The starting design is a 63-residue minibinder that lays two helices against a molybdenum cofactor guanylyltransferase from an unclassified Virgibacillus.

Target: MKTCGVILAGGQSSRMGTNKALLNIGGKSAIEHVADKLHACCDDVIIISNDREPYIFLNLSIFPDNFPHKGPLAGMETALQNVQADAYLFAACDMPLIEPRLYMYLLTQLGNYDAVVPSYNGQLHPLAGIYRRTILPKLQNQLTTNNLRVRTLLDQVNVLYMKEFPGFESDILENHFFNMNYPVDYEVIKTRQ

Starting binder: MSEETKEKIKIVKEMKKELFKIKNIAQEIDEETGDEELEKKFQEIYTAAIRFLLKKLKELEAQ

Co-folded model of the target and the binder:
């Protein structure tokens, strides 16, 4: 099975006041941490961003959205359209503590499903899921009809929703799903808790 | 470290976990509604709560 790790770097939150993908964590930027972790479980790693200049230093393929200004679904479409793989593992650039072993576990659960989407602490994480290229026609149709809701896509395809992660400790799961949304979240990450 | 201190550390860590969940819910509401004032006020409260809990953990772990 050929796997592609996809870093979604197109939606920087103004709540941080800076490009959070470039924040320094233990001598590496947040996006470097994400890229390194995806390389541990994927055959290839790419970046989806409409601003390539900040990420050239990573020496990864960088693609702008094929459907501009259409949110995270556009980033998903670009990955599936531009890169051939059997499975696509998504991560946001603001999740520097992702666990490669958890992605590998999700991948073992993919089977004949179109997608595996984790739910953690009562919250669904579609942009931390695994998708097959089989979703591409429905994804493209949804973008052309300007329906930008990820949940609408999930309702159209065969999804395994995973709520339990046996063999993973709670601290590992908490770290994996932790988003850097606000400046204080960076303080949390820097404690190396 | 005493068993009492270990239990307090566990409680504070659980409080952080719940705050992280609430933060994610608040962001979903902001994305759906665009209520910038609600989001800004929540950020202030969340920031203060997280900083307090981080300080508390540091104190407990130094015991």
């Amino acid at each position: 099975m050929k796997t592609c790790g996809v870093i979604l770097a197109g939606g920087q939150s103004s709540r941080m006041g800076t490009n959070k993908a470039l924040l320094n964590i233990g001598g590496k930027s947040a996006i470097e941490h994400v890229a390194d972790k995806l390389h541990a479980c994927c055959d290839d790693v790419i970046i989806i961003s409409n601003d390539r200049e900040p990420y050239i230093f990573l020496n990864l393929s960088i693609f702008p959205d094929n459907f501009p200004h259409k949110g995270p679904l556009a980033g998903m479409e670009t990955a599936l359209q531009n890169v051939q793989a059997d499975a696509y593992l998504f991560a946001a650039c603001d999740m520097p503590l992702i666990e490669p072993r958890l992605y590998m576990y999700l991948l073992t659960q993919l089977g004949n499903y179109d997608a595996v989407v984790p739910s953690y602490n009562g919250q669904l994480h579609p942009l931390a899921g695994i998708y097959r290229r089989t979703i591409l026609p429905k994804l493209q149709n949804q973008l052309t009809t300007n329906n930008l809701r990820v949940r609408t896509l999930l309702d159209q395809v065969n999804v395994l929703y995973m709520k339990e992660f046996p063999g993973f400790e709670s601290d590992i799961l908490e770290n994996h799903f932790f988003n850097m949304n606000y400046p204080v979240d960076y303080e949390v990450i820097k404690t190396r808790q | 470290m005493s068993e009492e201190t270990k239990e307090k550390i566990k409680i504070v860590k659980e409080m952080k976990k719940e705050l992280f969940k609430i933060k994610n819910i608040a962001q979903e509401i902001d994305e759906e509604t665009g209520d910038e004032e609600l989001e800004k006020k929540f950020q202030e409260i969340y920031t203060a709560a997280i900083r307090f809990l981080l300080k508390k953990l540091k104190e407990l772990e130094a015991q």

On helix 1, F20 rests against the target's E174, F178 and V188, K21 and N24 hydrogen-bond to its Q123, and K23 pairs with its D185. Helix 2 gathers E39, F42, Q43 and Y46 around target Y182, then runs past target V184 and V188. The structures are modelled, and every verdict on binding is a prediction drawn from them, not a measurement.

## Round 1: K21->N, Y46->I

The K21->N, Y46->I mutant should bind far less avidly than the starting design, our first incumbent. It cannot be placed reliably. K21 hydrogen-bonds to the backbone of target N121 and Y46 to target D185, and the shorter replacements may preserve neither link.

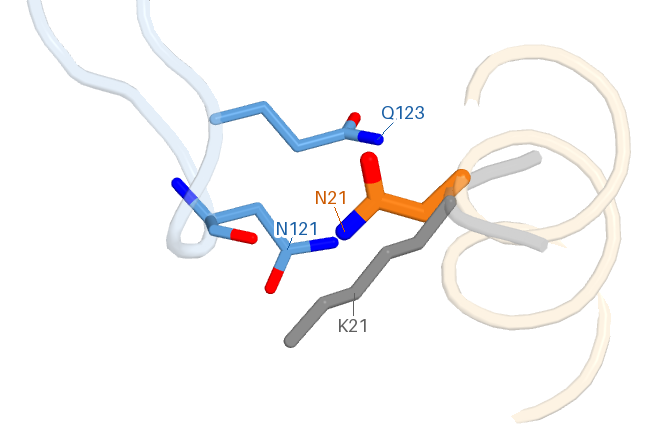
K21->N laid onto the earlier pose, with the old side chain gray, the new one orange, and target N121 and Q123 blue. Only one of the repeated predictions is pictured each time, with dashes for its possible hydrogen bonds; the text counts only contacts that most of the models share.

## Round 2: K13->L, Q43->L, E61->D

If the binder undergoes K13->L, Q43->L and E61->D, its complex is predicted to form far less readily. L43 still meets target Y182, and positions 13 and 61 have no lasting contact before or after. Binder K21 loses its hydrogen bonds, but the contacts do not clearly explain so large a drop.

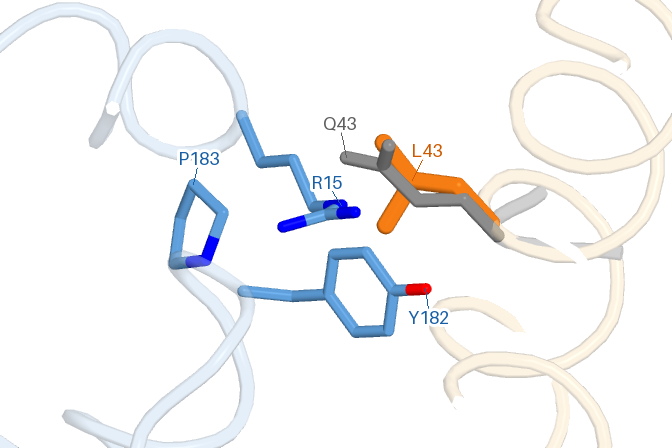
Q43->L beside target R15, Y182 and P183.

## Round 3: Q27->I, E31->D

Consider Q27->I with E31->D: predicted affinity rises, and this becomes the incumbent. Position 27 trades a hydrogen bond to target N181 for packing against target R15, N181 and Y182, while binder K23 picks up a bond to N181. D31 adds a salt bridge to target R15. Either swap could supply the gain.

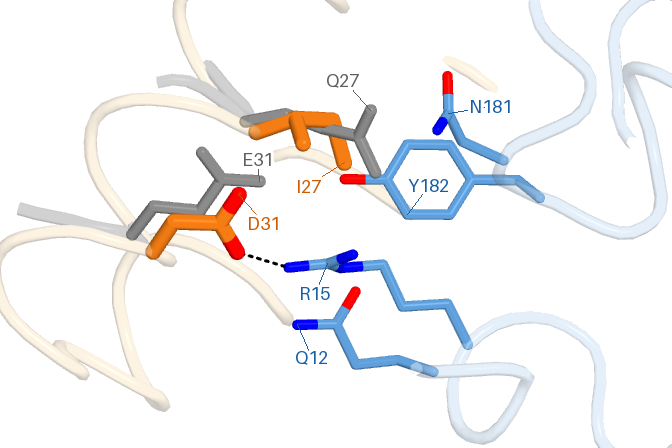
Q27->I and E31->D with target R15, N181 and Y182.

## Round 4: K13->N, K17->S

With K13->N and K17->S in place, modelled binding is about the same, so the incumbent stays. Its salt bridge from K13 to target D171 disappears, as do binder K21's hydrogen bonds. Position 17 exchanges contact with target N121 for a hydrogen bond to target E174, which may compensate.

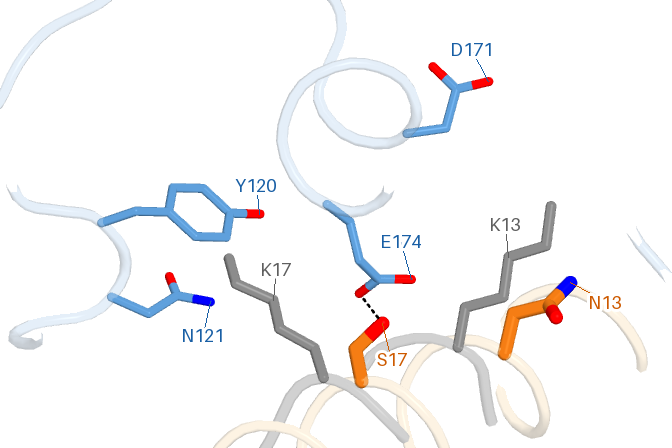
K17->S and K13->N with target N121, D171 and E174.

## Round 5: I27->D, D30->L

The I27->D, D30->L mutant should bind less avidly than the incumbent. A salt bridge to target R15 moves from position 30 to 27, but target Y182 loses its contacts with binder residues 27 and 39, and L30 only grazes it. Uncovering that ring is a plausible cost.

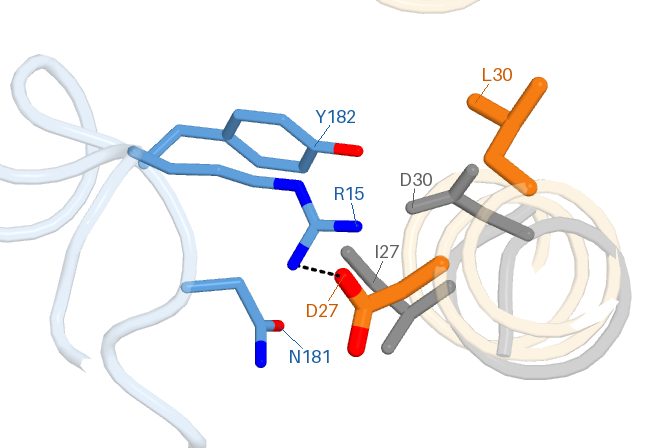
I27->D and D30->L near target R15, N181 and Y182.

## Round 6: Q43->N, I50->E

After Q43->N and I50->E, the complex is expected to form far less readily than the incumbent's. No dependable arrangement emerges. I50 lies against target V184, where a carboxylate would probably be unwelcome, though shortening Q43 beside target Y182 may also hurt.

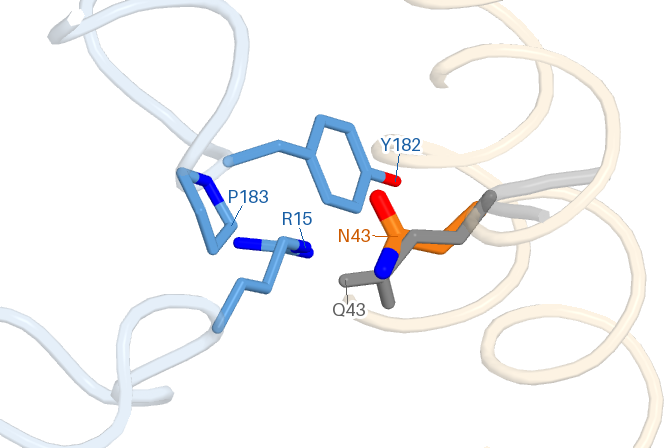
Q43->N near target R15, Y182 and P183.

## Round 7: I25->V, Q43->R, Y46->W

Take I25->V, Q43->R and Y46->W together: computed affinity falls steeply, and the binder's placement becomes uncertain. I25 only brushes target Q123, so I suspect the other swaps. Tryptophan lacks the hydroxyl that Y46 offers target D185, and R43 could bring positive charge near target R15.

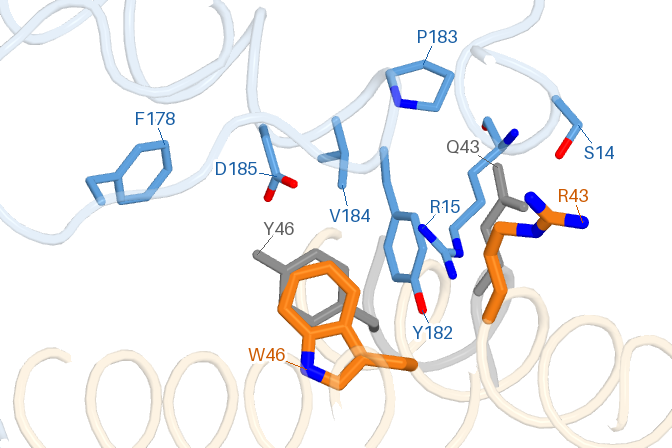
Y46->W and Q43->R with target R15, Y182, V184 and D185.

## Round 8: K21->P, R51->K

With K21->P and R51->K, predicted binding is weaker than the incumbent's. Proline keeps the backbone hydrogen bond to target Q123 but lets go of target N121, and may strain helix 1. K51 merely skims target V184, where arginine forms a salt bridge with target E187.

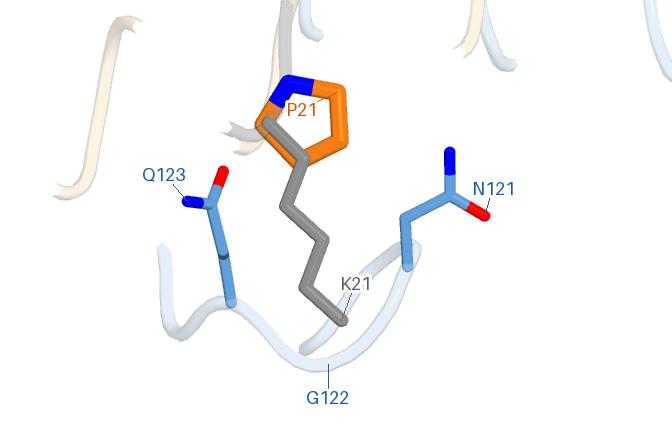
K21->P beside target N121, G122 and Q123.

## Round 9: F20->M, Q43->R, L54->M

The F20->M, Q43->R, L54->M mutant should hold the target less tightly. Both methionines cover less ground: M20 keeps target F178 but loses E174 and V188, and M54 loses target T191. R43 sits close to target R15, where the like charges probably repel.

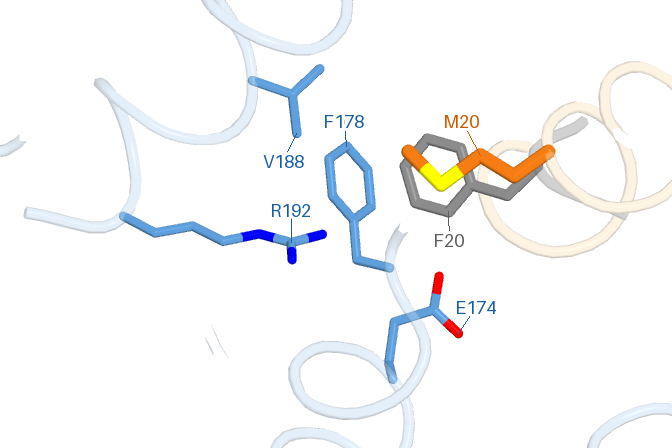
F20->M among target E174, F178 and V188.

## Round 10: N24->Q, I27->W, D31->Q

If the binder takes N24->Q, I27->W and D31->Q, the complex should form far less readily. Q24 still touches target Q123 but no longer hydrogen-bonds to it. Neither W27 nor Q31 engages target R15, so contacts gained in round 3 are undone, which likely contributes.

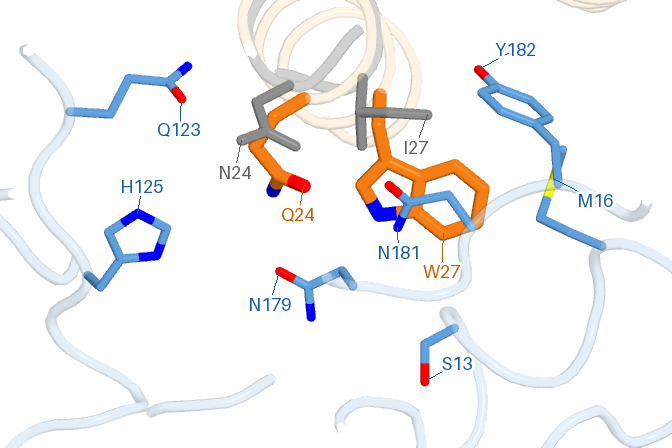
I27->W and N24->Q with target Q123, N181 and Y182.

## Round 11: Y46->F, R51->M

Consider Y46->F with R51->M: predicted affinity drops far below the incumbent's. F46 still lies against target Y182 and V184, but without a hydroxyl it cannot bond to D185. M51 meets target V184 instead of pairing with E187. Nonpolar contact seems a poor substitute for these links to the target's acids.

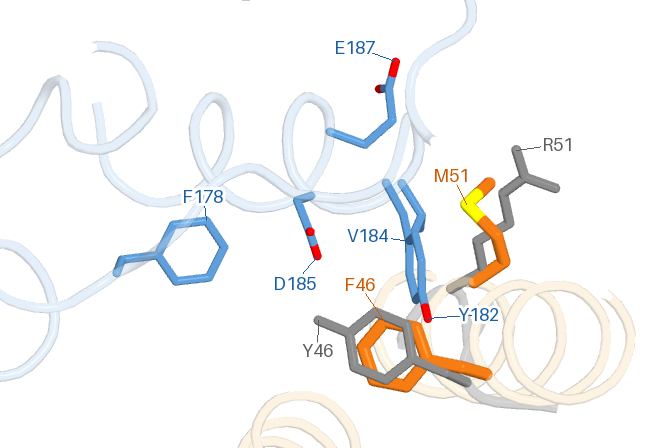
Y46->F and R51->M along target Y182, V184, D185 and E187.

## Round 12: F20->E, D31->S, Y46->Q

With F20->E, D31->S and Y46->Q, computed binding is far weaker, and there is no trustworthy pose to read. The swaps remove two interface rings and an acid that pairs with target R15. E20 might also be repelled by target E174.

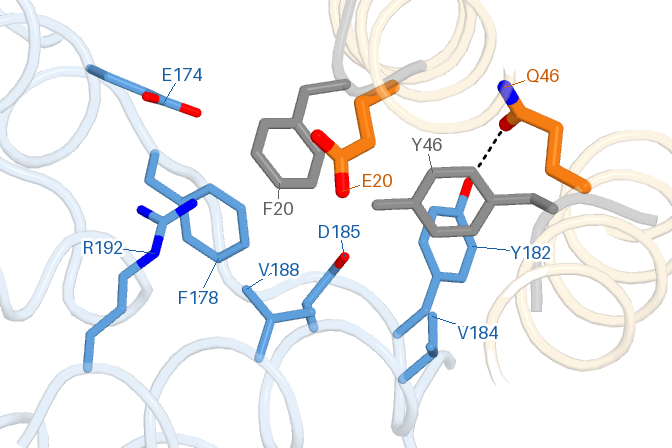
F20->E and Y46->Q with target E174, F178, Y182 and D185.

## Round 13: K23->M, Q43->N

The K23->M, Q43->N mutant should bind far less avidly. Both new residues touch target Y182, but methionine gives up lysine's hydrogen bonds to target N179 and N181 and its salt bridge to D185. Binder F20 and F42 also lose contacts. The missing amino group is my main suspect, though it is not tested alone.

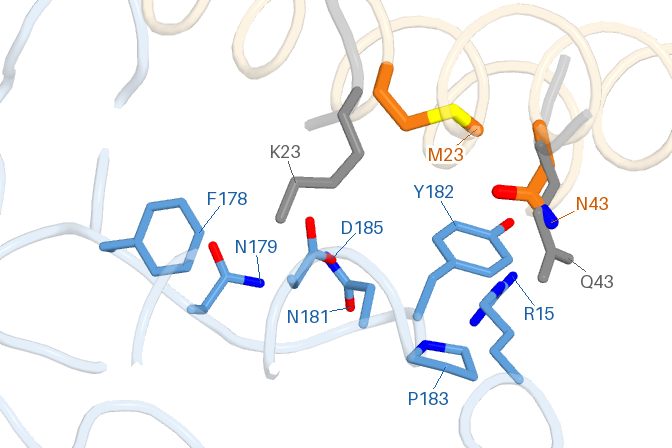
K23->M and Q43->N with target N179, N181, Y182 and D185.

## Round 14: I27->D, I50->K

Given I27->D and I50->K, the complex is predicted to form far less readily. The model settles on no reliable placement. Both swaps put charge where an isoleucine covers the target, at Y182 and V184 respectively, and shedding water from those charges could be costly.

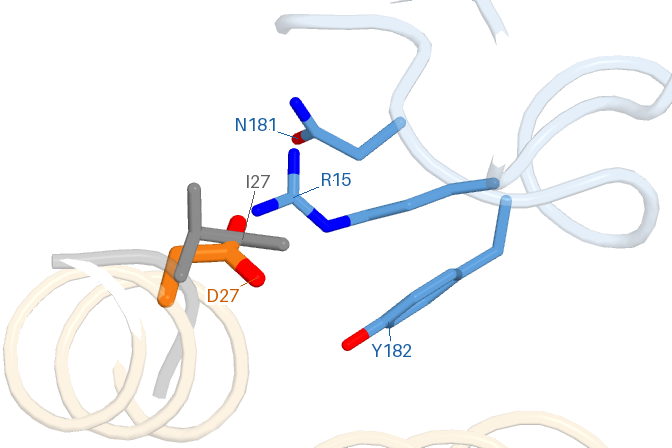
I27->D laid onto the earlier pose, beside target R15, N181 and Y182.

## Round 15: F20->W, Q43->K

Take F20->W with Q43->K: modelled affinity is lowered. W20 keeps target F178, reaches Y120, H125 and F177, and hydrogen-bonds to N179, but leaves E174 and V188. K43 bonds to the backbone of target R15, while binder F42 loses target Y182. The new contacts apparently do not repay the old.

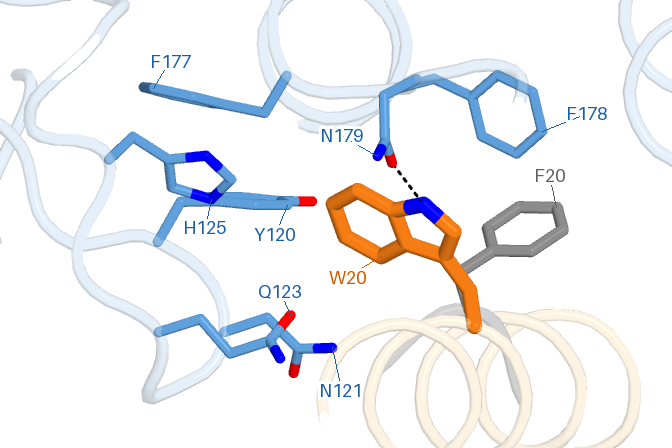
F20->W among target Y120, H125, F177, F178 and N179.

## Round 16: K8->E, K17->S, D30->I

With K8->E, K17->S and D30->I in place, predicted binding is stronger, making this the incumbent. S17 hydrogen-bonds to both target N121 and E174, where lysine only leans on N121. Position 30 gives up its salt bridge and lightly brushes target R15 and Y182, while binder E39 settles back against R15. Position 8 stays out of steady contact. Since K17->S brings no net gain in round 4, it cannot simply take the credit.

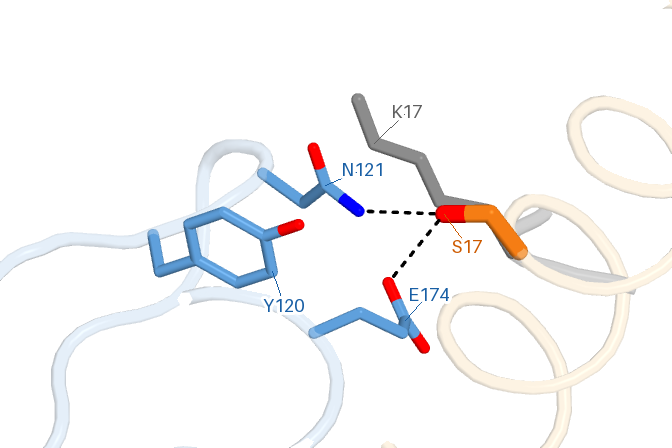
K17->S beside target Y120, N121 and E174.

## What this target wants

The best design carries Q27->I and E31->D from round 3, plus K8->E, K17->S and D30->I from round 16. Its interface is modelled with confidence, and it is predicted to bind far better than the start.

Final binder: MSEETKEEIKIVKEMKSELFKIKNIAIEIIDETGDEELEKKFQEIYTAAIRFLLKKLKELEAQ

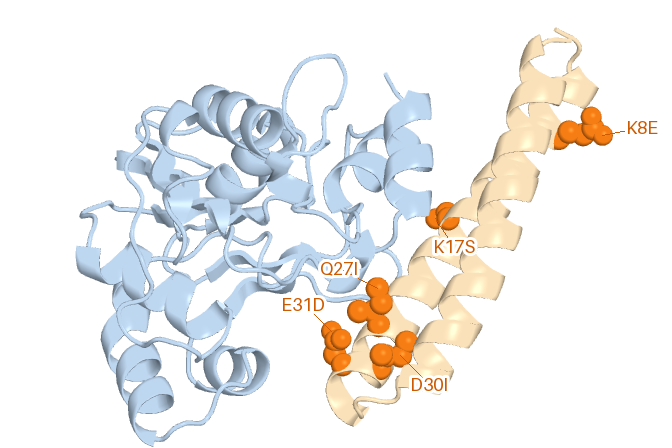
The final complex, with the target pale blue, the binder pale orange, and side chains that differ from the start as orange spheres.

The predictions favor a binder that encloses target Y182 with I27, E39, F42, Q43 and Y46, and offers target R15 acids at 31 and 39. The acid at 30 appears dispensable. They also favor well-fitted nonpolar side chains: phenylalanine at 20 against target F178 and V188, isoleucine at 50 against V184, and leucine at 54 against V188.

The favored polar partners are K23 and the Y46 hydroxyl for target D185, R51 for target E187, N24 for target Q123, and perhaps serine at 17 between target N121 and E174.

They disfavor charge at binder positions 27 and 50, tryptophan at 20, 27 or 46, asparagine or proline at 21, and every replacement tried for Q43 and Y46. Because the swaps always come in groups, each of these preferences remains an inference.